# Editing an antibody Fv against a GyrI-like protein

The target was a GyrI-like domain-containing protein from Enterococcus cecorum.

Target sequence: MIRLSSITAKLLTIDEGEVVQMLHVGPYDEEVHSLKVMEALLEDSGYENDFSASRDHHEIYLSDPRRCAPEKLKTILRHPVRPKG

Starting Fv, numbered sequentially along each chain: VH: QVQLVQSGAEVKKPGASVKVSCRASGYTFDNYDISWVRQAPGQGLEWMGWIMTIFDDPDYSQKLQGRVTMTTDTSTNTVYMELRTLQSDDTAVYYCARSPSFGITDSGYSGMDVWGQGTTVTVSS VL: DVVMTQSPLSLPVTLGQPASISCRSSQSVDPSDPYTSLNWFQQGPGQSPRRLIYKISNRASGVPDRFSGSGSGTDFTLKISRVEAEDVGVYYCMQQYFNISTFGGGTKVEIK

Predicted structure:
Amino acid sequence: MIRLSSITAKLLTIDEGEVVQMLHVGPYDEEVHSLKVMEALLEDSGYENDFSASRDHHEIYLSDPRRCAPEKLKTILRHPVRPKG
Amino acid sequence: QVQLVQSGAEVKKPGASVKVSCRASGYTFDNYDISWVRQAPGQGLEWMGWIMTIFDDPDYSQKLQGRVTMTTDTSTNTVYMELRTLQSDDTAVYYCARSPSFGITDSGYSGMDVWGQGTTVTVSS
Amino acid sequence: DVVMTQSPLSLPVTLGQPASISCRSSQSVDPSDPYTSLNWFQQGPGQSPRRLIYKISNRASGVPDRFSGSGSGTDFTLKISRVEAEDVGVYYCMQQYFNISTFGGGTKVEIK
């Protein structure tokens, strides 16, 4: 079962600042599907991406790729955001 | 203050299920993940799995995969652990414990910092 | 799969004397790696466990400075510099490796 369709992106404030993030379940090369969900959330939210030299795409790996099947890998995808001006 | 308060003791027959609750208070629920750890009489601690509360997403120990389900209820800041098809060797004290969520910070894993009081589950024929 | 081995299984100590507990992991722990950690827990008689040490050597809040953790690679030590009566109980090491946690078998500390 592919879990990407059951997982939603979230807007929140963390120590890094305001972010959108999502749990990606599956192979790393399928992350584009989760990134599209994150972008769709931003379109309706009043927020936009806030990439800079100090705030960028961030991945947090929850699974060891050397020991975990690609379809079961879990990765947190995180992008900086800011309110639209 | 920060607390994890668990549901009361349970007595079950083999083949039944048990659902233990763990209610959190005194902190932001989504900032911490919840692990479940059990301890059979006279034995050591056995990790059962955890749930990332912000995503409602669990990972289970290989031993218990297929028999355990963990869920959250964010309206009551509560995590549930359900263990099915109980056998006598499932008799144990069941603890919940929180860990800072790696999904909120970049600080990395740091173990379980606050523990519930434990819930005794007795499985007897 | 990570295997954690503690020694000794039982440790009788004299009040006021030092105690030392060993933990060996089948999986190396790098203190700079955010995806792994080595931690120590104490469980007094009839009590829930409590965290003593996290990330090899950091004392948890409220833990007296007589407790210290050290080690590298696969070998780790918890030391109690001067054992007090309230230190009786079972001590567990635990490694978290990505989304998996593994406890050692425990070391029972008793006053002799």

All structures and outcomes described here were computed, and none was measured in the lab.

## The aromatic contacts and the CDR-H3 backbone

Step 1, VH Phe55Met + VL Phe98Trp, ranked lower than the starting design, which stayed the parent, meaning the best design so far. VH Phe55 had rested against target Gln21, Met22, Leu23 and Ile76, while VL Phe98 had lain along target Tyr61 to Asp64. The variant could not be placed reliably, so its contacts offered no explanation.

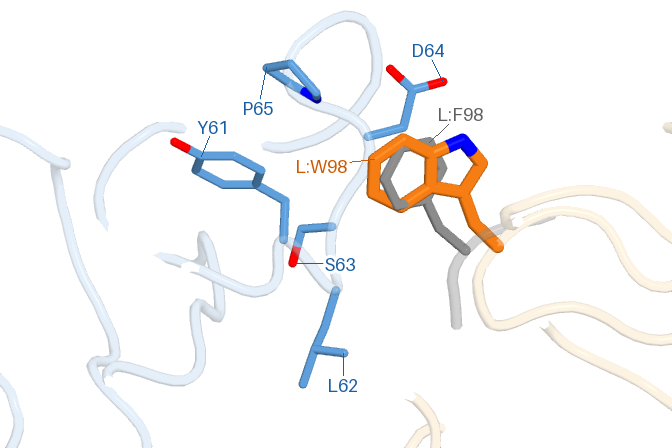
VL Phe98Trp beside target Tyr61 to Pro65, with the old side chain gray, the new one orange and target residues blue. The close-ups each come from a single predicted structure, whose polar contacts are dashed; the description keeps to bonds found in a majority of the models.

Step 2 tried VH Pro58Asn + VH Phe102Trp, and computed binding stayed about level. VH 58 hydrogen-bonded to target Lys74 through its backbone, which Asn could do as well as Pro. The tryptophan kept the contact with target Ile60 and added Leu62 and a backbone hydrogen bond to Arg78, without evident benefit. Neither edit was kept.

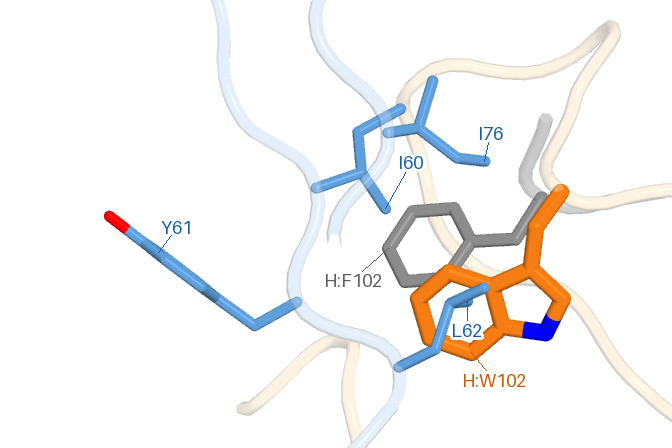
VH Phe102Trp with target Ile60, Tyr61, Leu62 and Ile76.

In step 3, VH Ile54Leu + VH Phe102Pro + VH Gly103Ile ranked about the same, leaving the parent unchanged. VH Leu54 traded a backbone hydrogen bond to target Lys10 for packing against it. VH Pro102 only grazed target Ile60, but VH Ile103 covered Ile60 and Ile76 while keeping the backbone bonds to target Gln21 and Arg78. Hydrophobic contact gained at one position may have offset the loss next door.

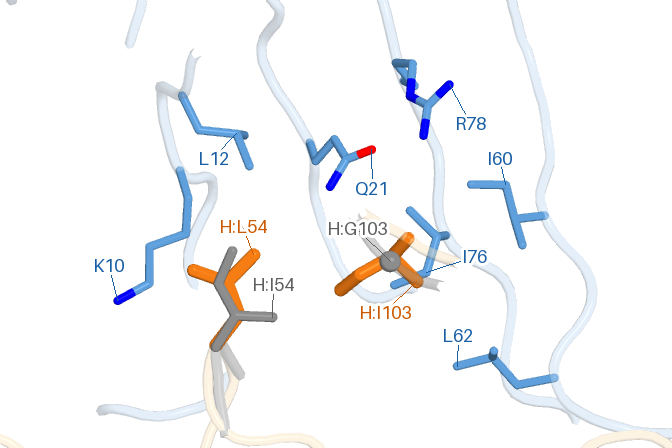
VH Gly103Ile and VH Ile54Leu near target Lys10, Gln21, Ile60, Ile76 and Arg78.

## The light chain and the target's 62–67 loop

Step 4 combined VH Phe102Lys + VL Tyr35Val + VL Phe98Tyr. The modelled interaction got stronger, and all three edits entered the parent. VH Lys102 reached target Leu62 as well as Ile60, plausibly using its long aliphatic stem, and its backbone bonded to Arg78. VL Tyr98 kept the phenylalanine's contacts. VL Val35 gave up the tyrosine's packing and its hydrogen bond to target Tyr61, and VL Gln27 lost its bond to target Arg67. Those contacts appeared dispensable, though no single edit could be credited with the gain.

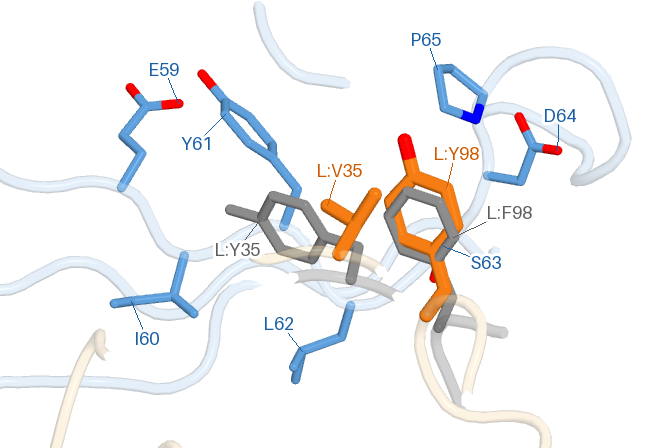
VL Phe98Tyr and VL Tyr35Val along target Glu59 to Pro65.

With VL Val35Ile + VL Tyr98Ala in step 5, computed binding went down. VL Ile35 gained contact with target Ser63 and Asp64, but VL Ala98 hardly reached the stretch that the ring had covered. Neighbouring VL Asn99 also lost its packing and backbone-to-backbone hydrogen bond with target Leu62, suggesting that so small a residue at VL 98 left CDR-L3 poorly seated.

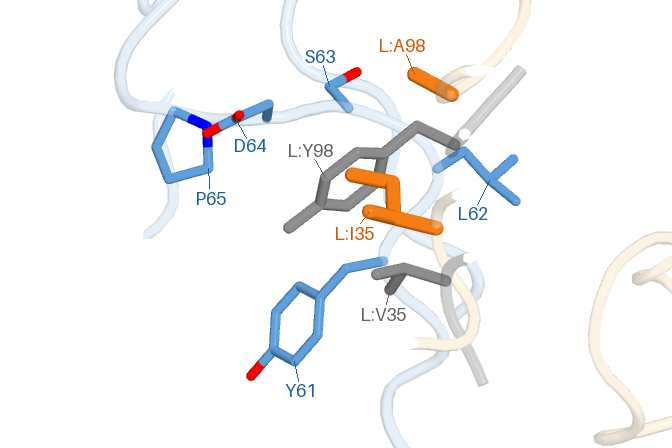
VL Tyr98Ala and VL Val35Ile facing target Tyr61 to Pro65.

## Packing and polar contacts across CDR-H2, CDR-H3 and CDR-L3

Step 6, VH Phe55Met + VH Gly103Asn + VL Tyr97Phe, weakened the modelled interaction. VH Met55 touched target Lys10 and Leu23 but left Gln21, Met22 and Ile76. Without the hydroxyl, VL Phe97 lost the hydrogen bonds to target Asp64 and Arg66. VH Asn103 kept its backbone bonds and added a further bond to target Gln21, so the other two edits seemed the likelier causes.

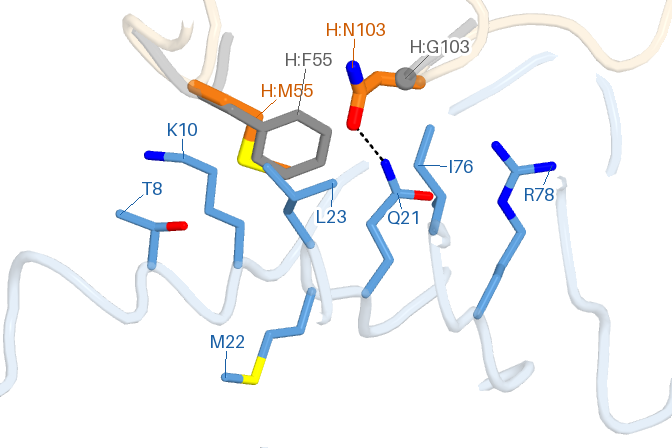
VH Phe55Met and VH Gly103Asn among target Lys10, Gln21, Leu23, Ile76 and Arg78.

Step 7 introduced VH Asp106Glu + VL Tyr97Lys and ranked lower. VH Asp106 had touched target Ile60 while sitting near the like-charged Glu16, and VL Tyr97 had bonded to target Asp64 and Arg66. Neither replacement held a steady contact. Lysine might have been expected to pair with target Asp64, but no salt bridge appeared.

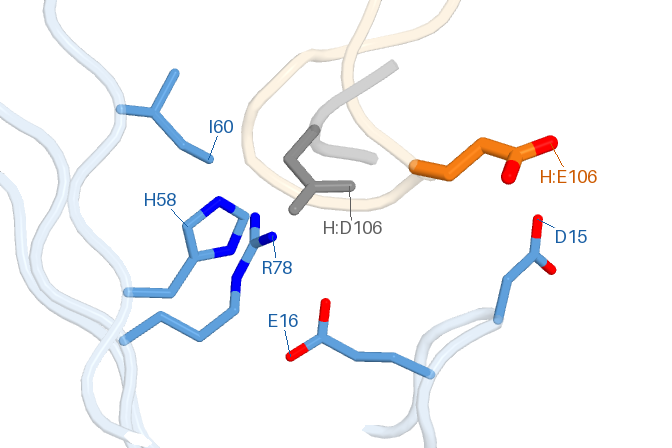
VH Asp106Glu near target Glu16, His58, Ile60 and Arg78.

After VH Phe55Val + VH Asp57Glu in step 8, computed binding went down sharply. VH Glu57 reproduced the aspartate's contacts, including the salt bridge to target Lys74. VH Val55, however, merely brushed target Lys10 and Leu23, and VH Lys102 lost its backbone bond to target Arg78. A short, branched side chain probably could not span the surface that the phenyl ring had covered.

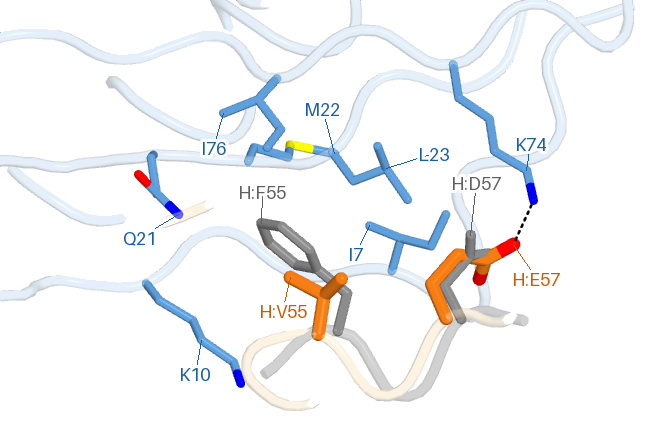
VH Asp57Glu and VH Phe55Val with target Lys10, Gln21, Leu23, Lys74 and Ile76.

Step 9 paired VH Lys102Trp + VL Asn99Ile, and the modelled interaction got weaker. VH Trp102 kept target Ile60 and Arg78 but lost Leu62, while VH Gly103 lost its backbone bonds to target Gln21 and Arg78. VL Ile99 still touched target Leu62, without the backbone pairing. Side-chain edits had thus disturbed main-chain hydrogen bonds in both loops, a plausible source of the decline.

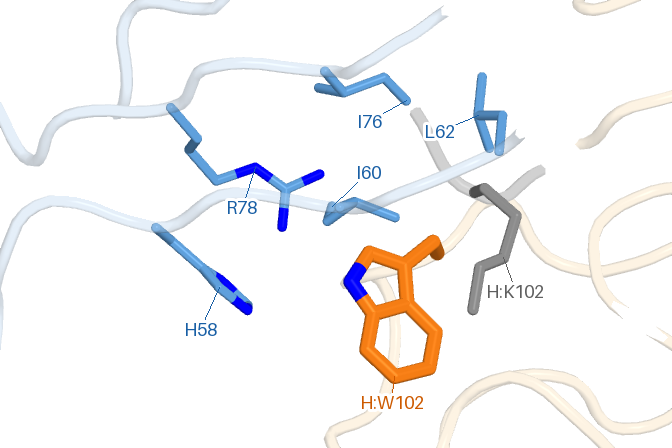
VH Lys102Trp beside target His58, Ile60, Leu62, Ile76 and Arg78.

In step 10, VH Pro58Ser + VH Gly103Gln ranked below the parent. VH Ser58 preserved the backbone bond to target Lys74. VH Gln103 lay against target Gln21 and Ile76 but forfeited the backbone bonds to Gln21 and Arg78, and VH Phe55 and VH Lys102 each shed some packing. Since isoleucine had been accommodated at VH 103 in step 3, the lost bonds seemed a better explanation than bulk alone.

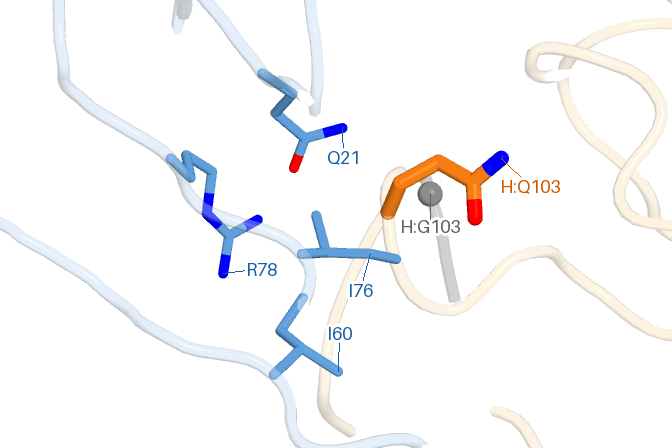
VH Gly103Gln among target Gln21, Ile60, Ile76 and Arg78.

Step 11, VH Asp57Phe + VL Asn99Tyr, lowered computed binding. VH Phe57 added contacts with target Ile7 and Val25 but could not form the salt bridge to Lys74, which also lost its bond to the VH Pro58 backbone. VL Tyr99 lost the backbone pairing with target Leu62 and scarcely touched it. The extra hydrophobic contact apparently did not repay these polar losses.

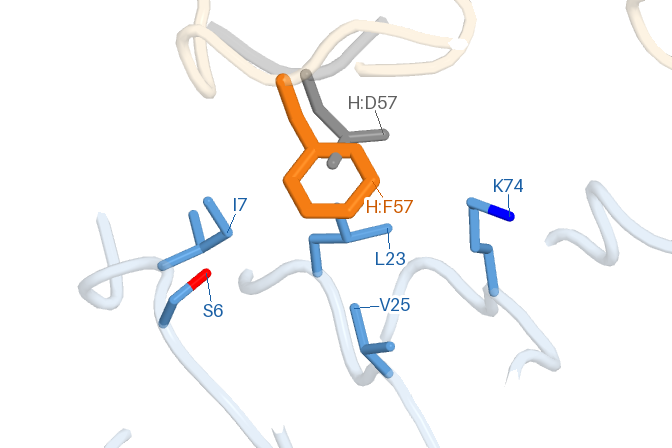
VH Asp57Phe against target Ile7, Leu23, Val25 and Lys74.

## CDR-H3 and the neighbouring loops

Step 12 brought VH Ile104Tyr + VL Tyr98Thr, which ranked higher and became the parent. VH Tyr104 kept the contact with target Ile14 and extended to Asp15, pairing with it backbone to backbone. VH Thr105 also bonded to target Asp15, and VH Asp106 met target His58. Meanwhile VL Thr98 retained only target Ser63, and the backbone bonds from VH Ile54 to target Lys10 and from VH Gly103 to target Arg78 disappeared. The new CDR-H3 contacts probably outweighed the losses, although the edits were not tested separately.

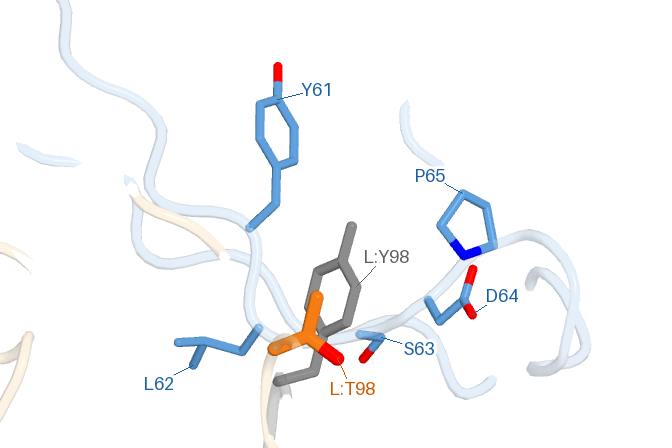
VL Tyr98Thr alongside target Tyr61 to Pro65.

With VH Gly103Leu + VH Tyr104Trp + VH Asp106Asn, step 13 made the modelled interaction far weaker. In the parent these positions had hydrogen-bonded to target Gln21, Asp15 and His58, respectively. No dependable bound structure emerged, leaving it unclear which replacement did the damage.

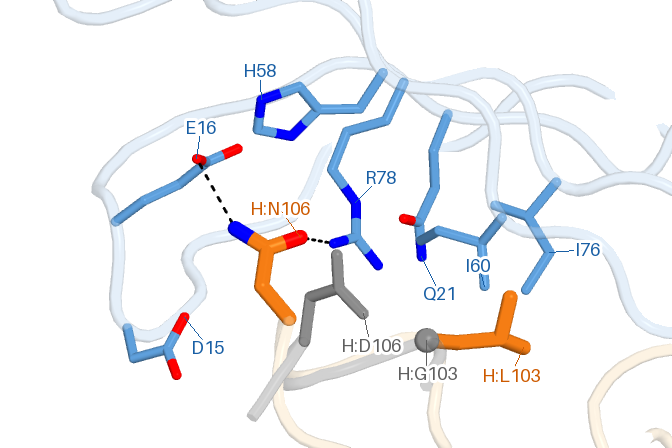
VH Gly103Leu and VH Asp106Asn near target Asp15, Gln21, His58 and Arg78.

Step 14 tested VH Ile54Phe + VH Asp59Arg + VH Gly103Met and ranked far lower. The original residues had touched target Lys10, formed a salt bridge with Lys74 and bonded to Gln21, respectively. An arginine facing that Lys74 could have turned attraction into repulsion, but the variant's placement was too uncertain to confirm this.

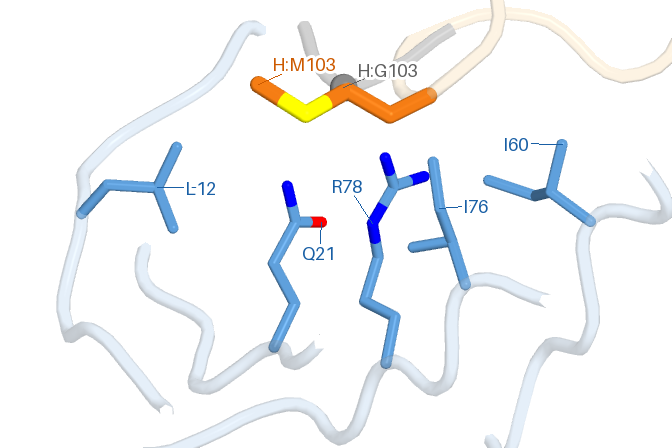
VH Gly103Met with target Leu12, Gln21, Ile60, Ile76 and Arg78.

In step 15, VH Ile54Gln + VH Phe55Leu + VH Thr105Lys sent computed binding steeply down. The edits replaced an isoleucine beside target Lys10, the ring over target Gln21 to Leu23, and the threonine bonded to target Asp15. There was no trustworthy complex to inspect, though the result matched the other steps that removed VH Phe55.

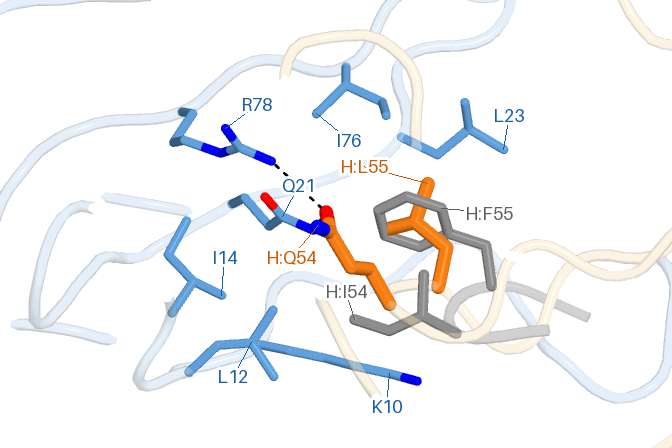
VH Phe55Leu and VH Ile54Gln beside target Lys10, Leu12, Gln21, Leu23 and Ile76.

Step 16, VH Ile54Leu + VH Asp106Glu, gave a weaker modelled interaction. VH Leu54 touched target Leu12 in addition to Lys10, and VH Glu106 kept the hydrogen bond to target His58 while adding Ile60. These contacts did not explain the decline, since both conservative replacements touched more of the target than before.

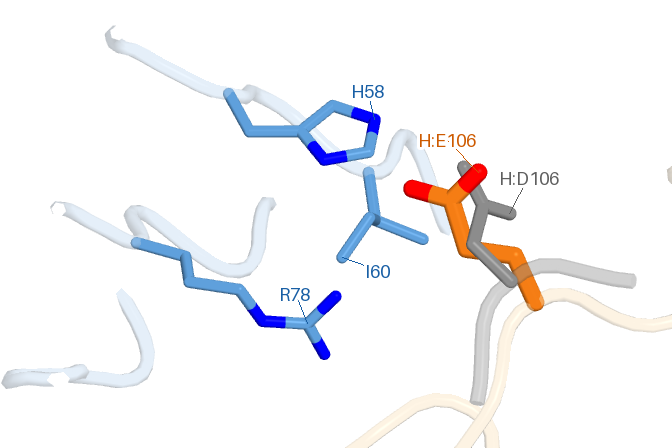
VH Asp106Glu next to target His58, Ile60 and Arg78.

Step 17 tried VH Pro58Met + VL Thr98Tyr. Computed binding went up, and both edits were kept. VH Met58 made the same backbone bond to target Lys74, while the restored VL Tyr98 again covered target Tyr61 to Asp64. Elsewhere, VH Asp106 regained the salt bridge to target Arg78 seen in the starting design, along with its closeness to Glu16. The broader ring contact was a plausible contributor, but its effect was not separated from the methionine's.

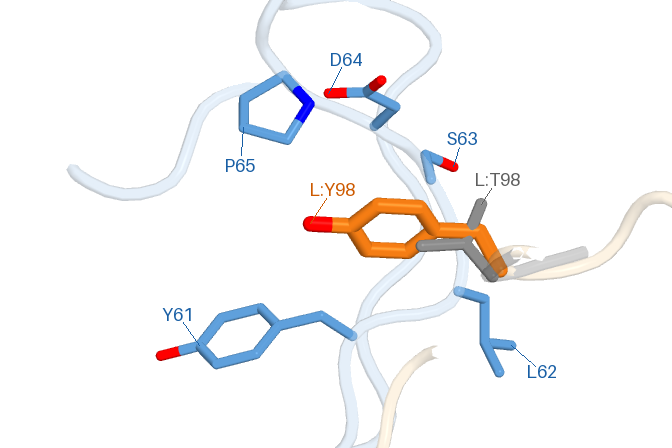
VL Thr98Tyr along target Tyr61 to Pro65.

## The whole interface

The step 17 design was the best overall and ranked far higher than the start, with a confidently predicted interface. It carried VH Pro58Met + VH Phe102Lys + VH Ile104Tyr + VL Tyr35Val + VL Phe98Tyr.

Final Fv: VH: QVQLVQSGAEVKKPGASVKVSCRASGYTFDNYDISWVRQAPGQGLEWMGWIMTIFDDMDYSQKLQGRVTMTTDTSTNTVYMELRTLQSDDTAVYYCARSPSKGYTDSGYSGMDVWGQGTTVTVSS VL: DVVMTQSPLSLPVTLGQPASISCRSSQSVDPSDPVTSLNWFQQGPGQSPRRLIYKISNRASGVPDRFSGSGSGTDFTLKISRVEAEDVGVYYCMQQYYNISTFGGGTKVEIK

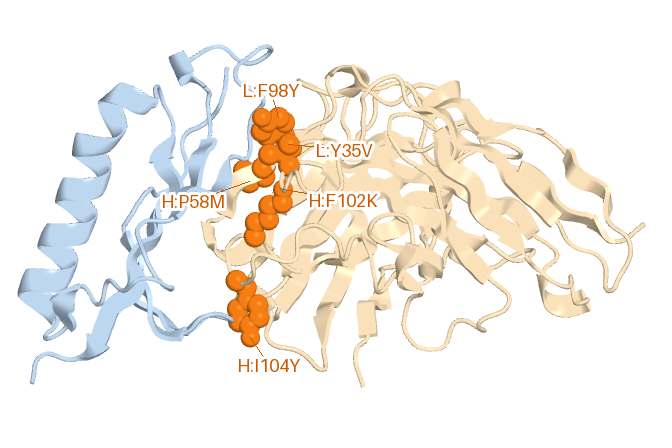
The final complex, with the target pale blue, the binder pale orange and side chains that differ from the start as orange spheres.

Because every step bundled edits, the preferences at single positions remained inferences. In CDR-H2, the predictions favored a phenyl ring at VH 55 over target Gln21 to Leu23 and Ile76, and acidic residues at VH 57 and VH 59 for target Lys74. VH 58 bonded through its backbone with every side chain tried.

In CDR-H3, they favored VH Lys102 across target Ile60 and Leu62, glycine at VH 103 bonding to target Gln21, and VH Tyr104 and VH Thr105 engaging target Asp15. At VH 106, designs with aspartate fared better than those with glutamate.

In CDR-L3, they favored VL Tyr97 for hydrogen bonds to target Asp64 and Arg66, tyrosine at VL 98 for broad coverage, and VL Asn99 for backbone pairing with target Leu62. VL 35 did not need an aromatic ring.

On these predictions, the changes to avoid were replacing VH Phe55 or VL Tyr97, cutting VL 98 down to alanine, removing the negative charges around target Lys74, and adding side-chain bulk at the expense of backbone hydrogen bonds at VH 103 or VL 99.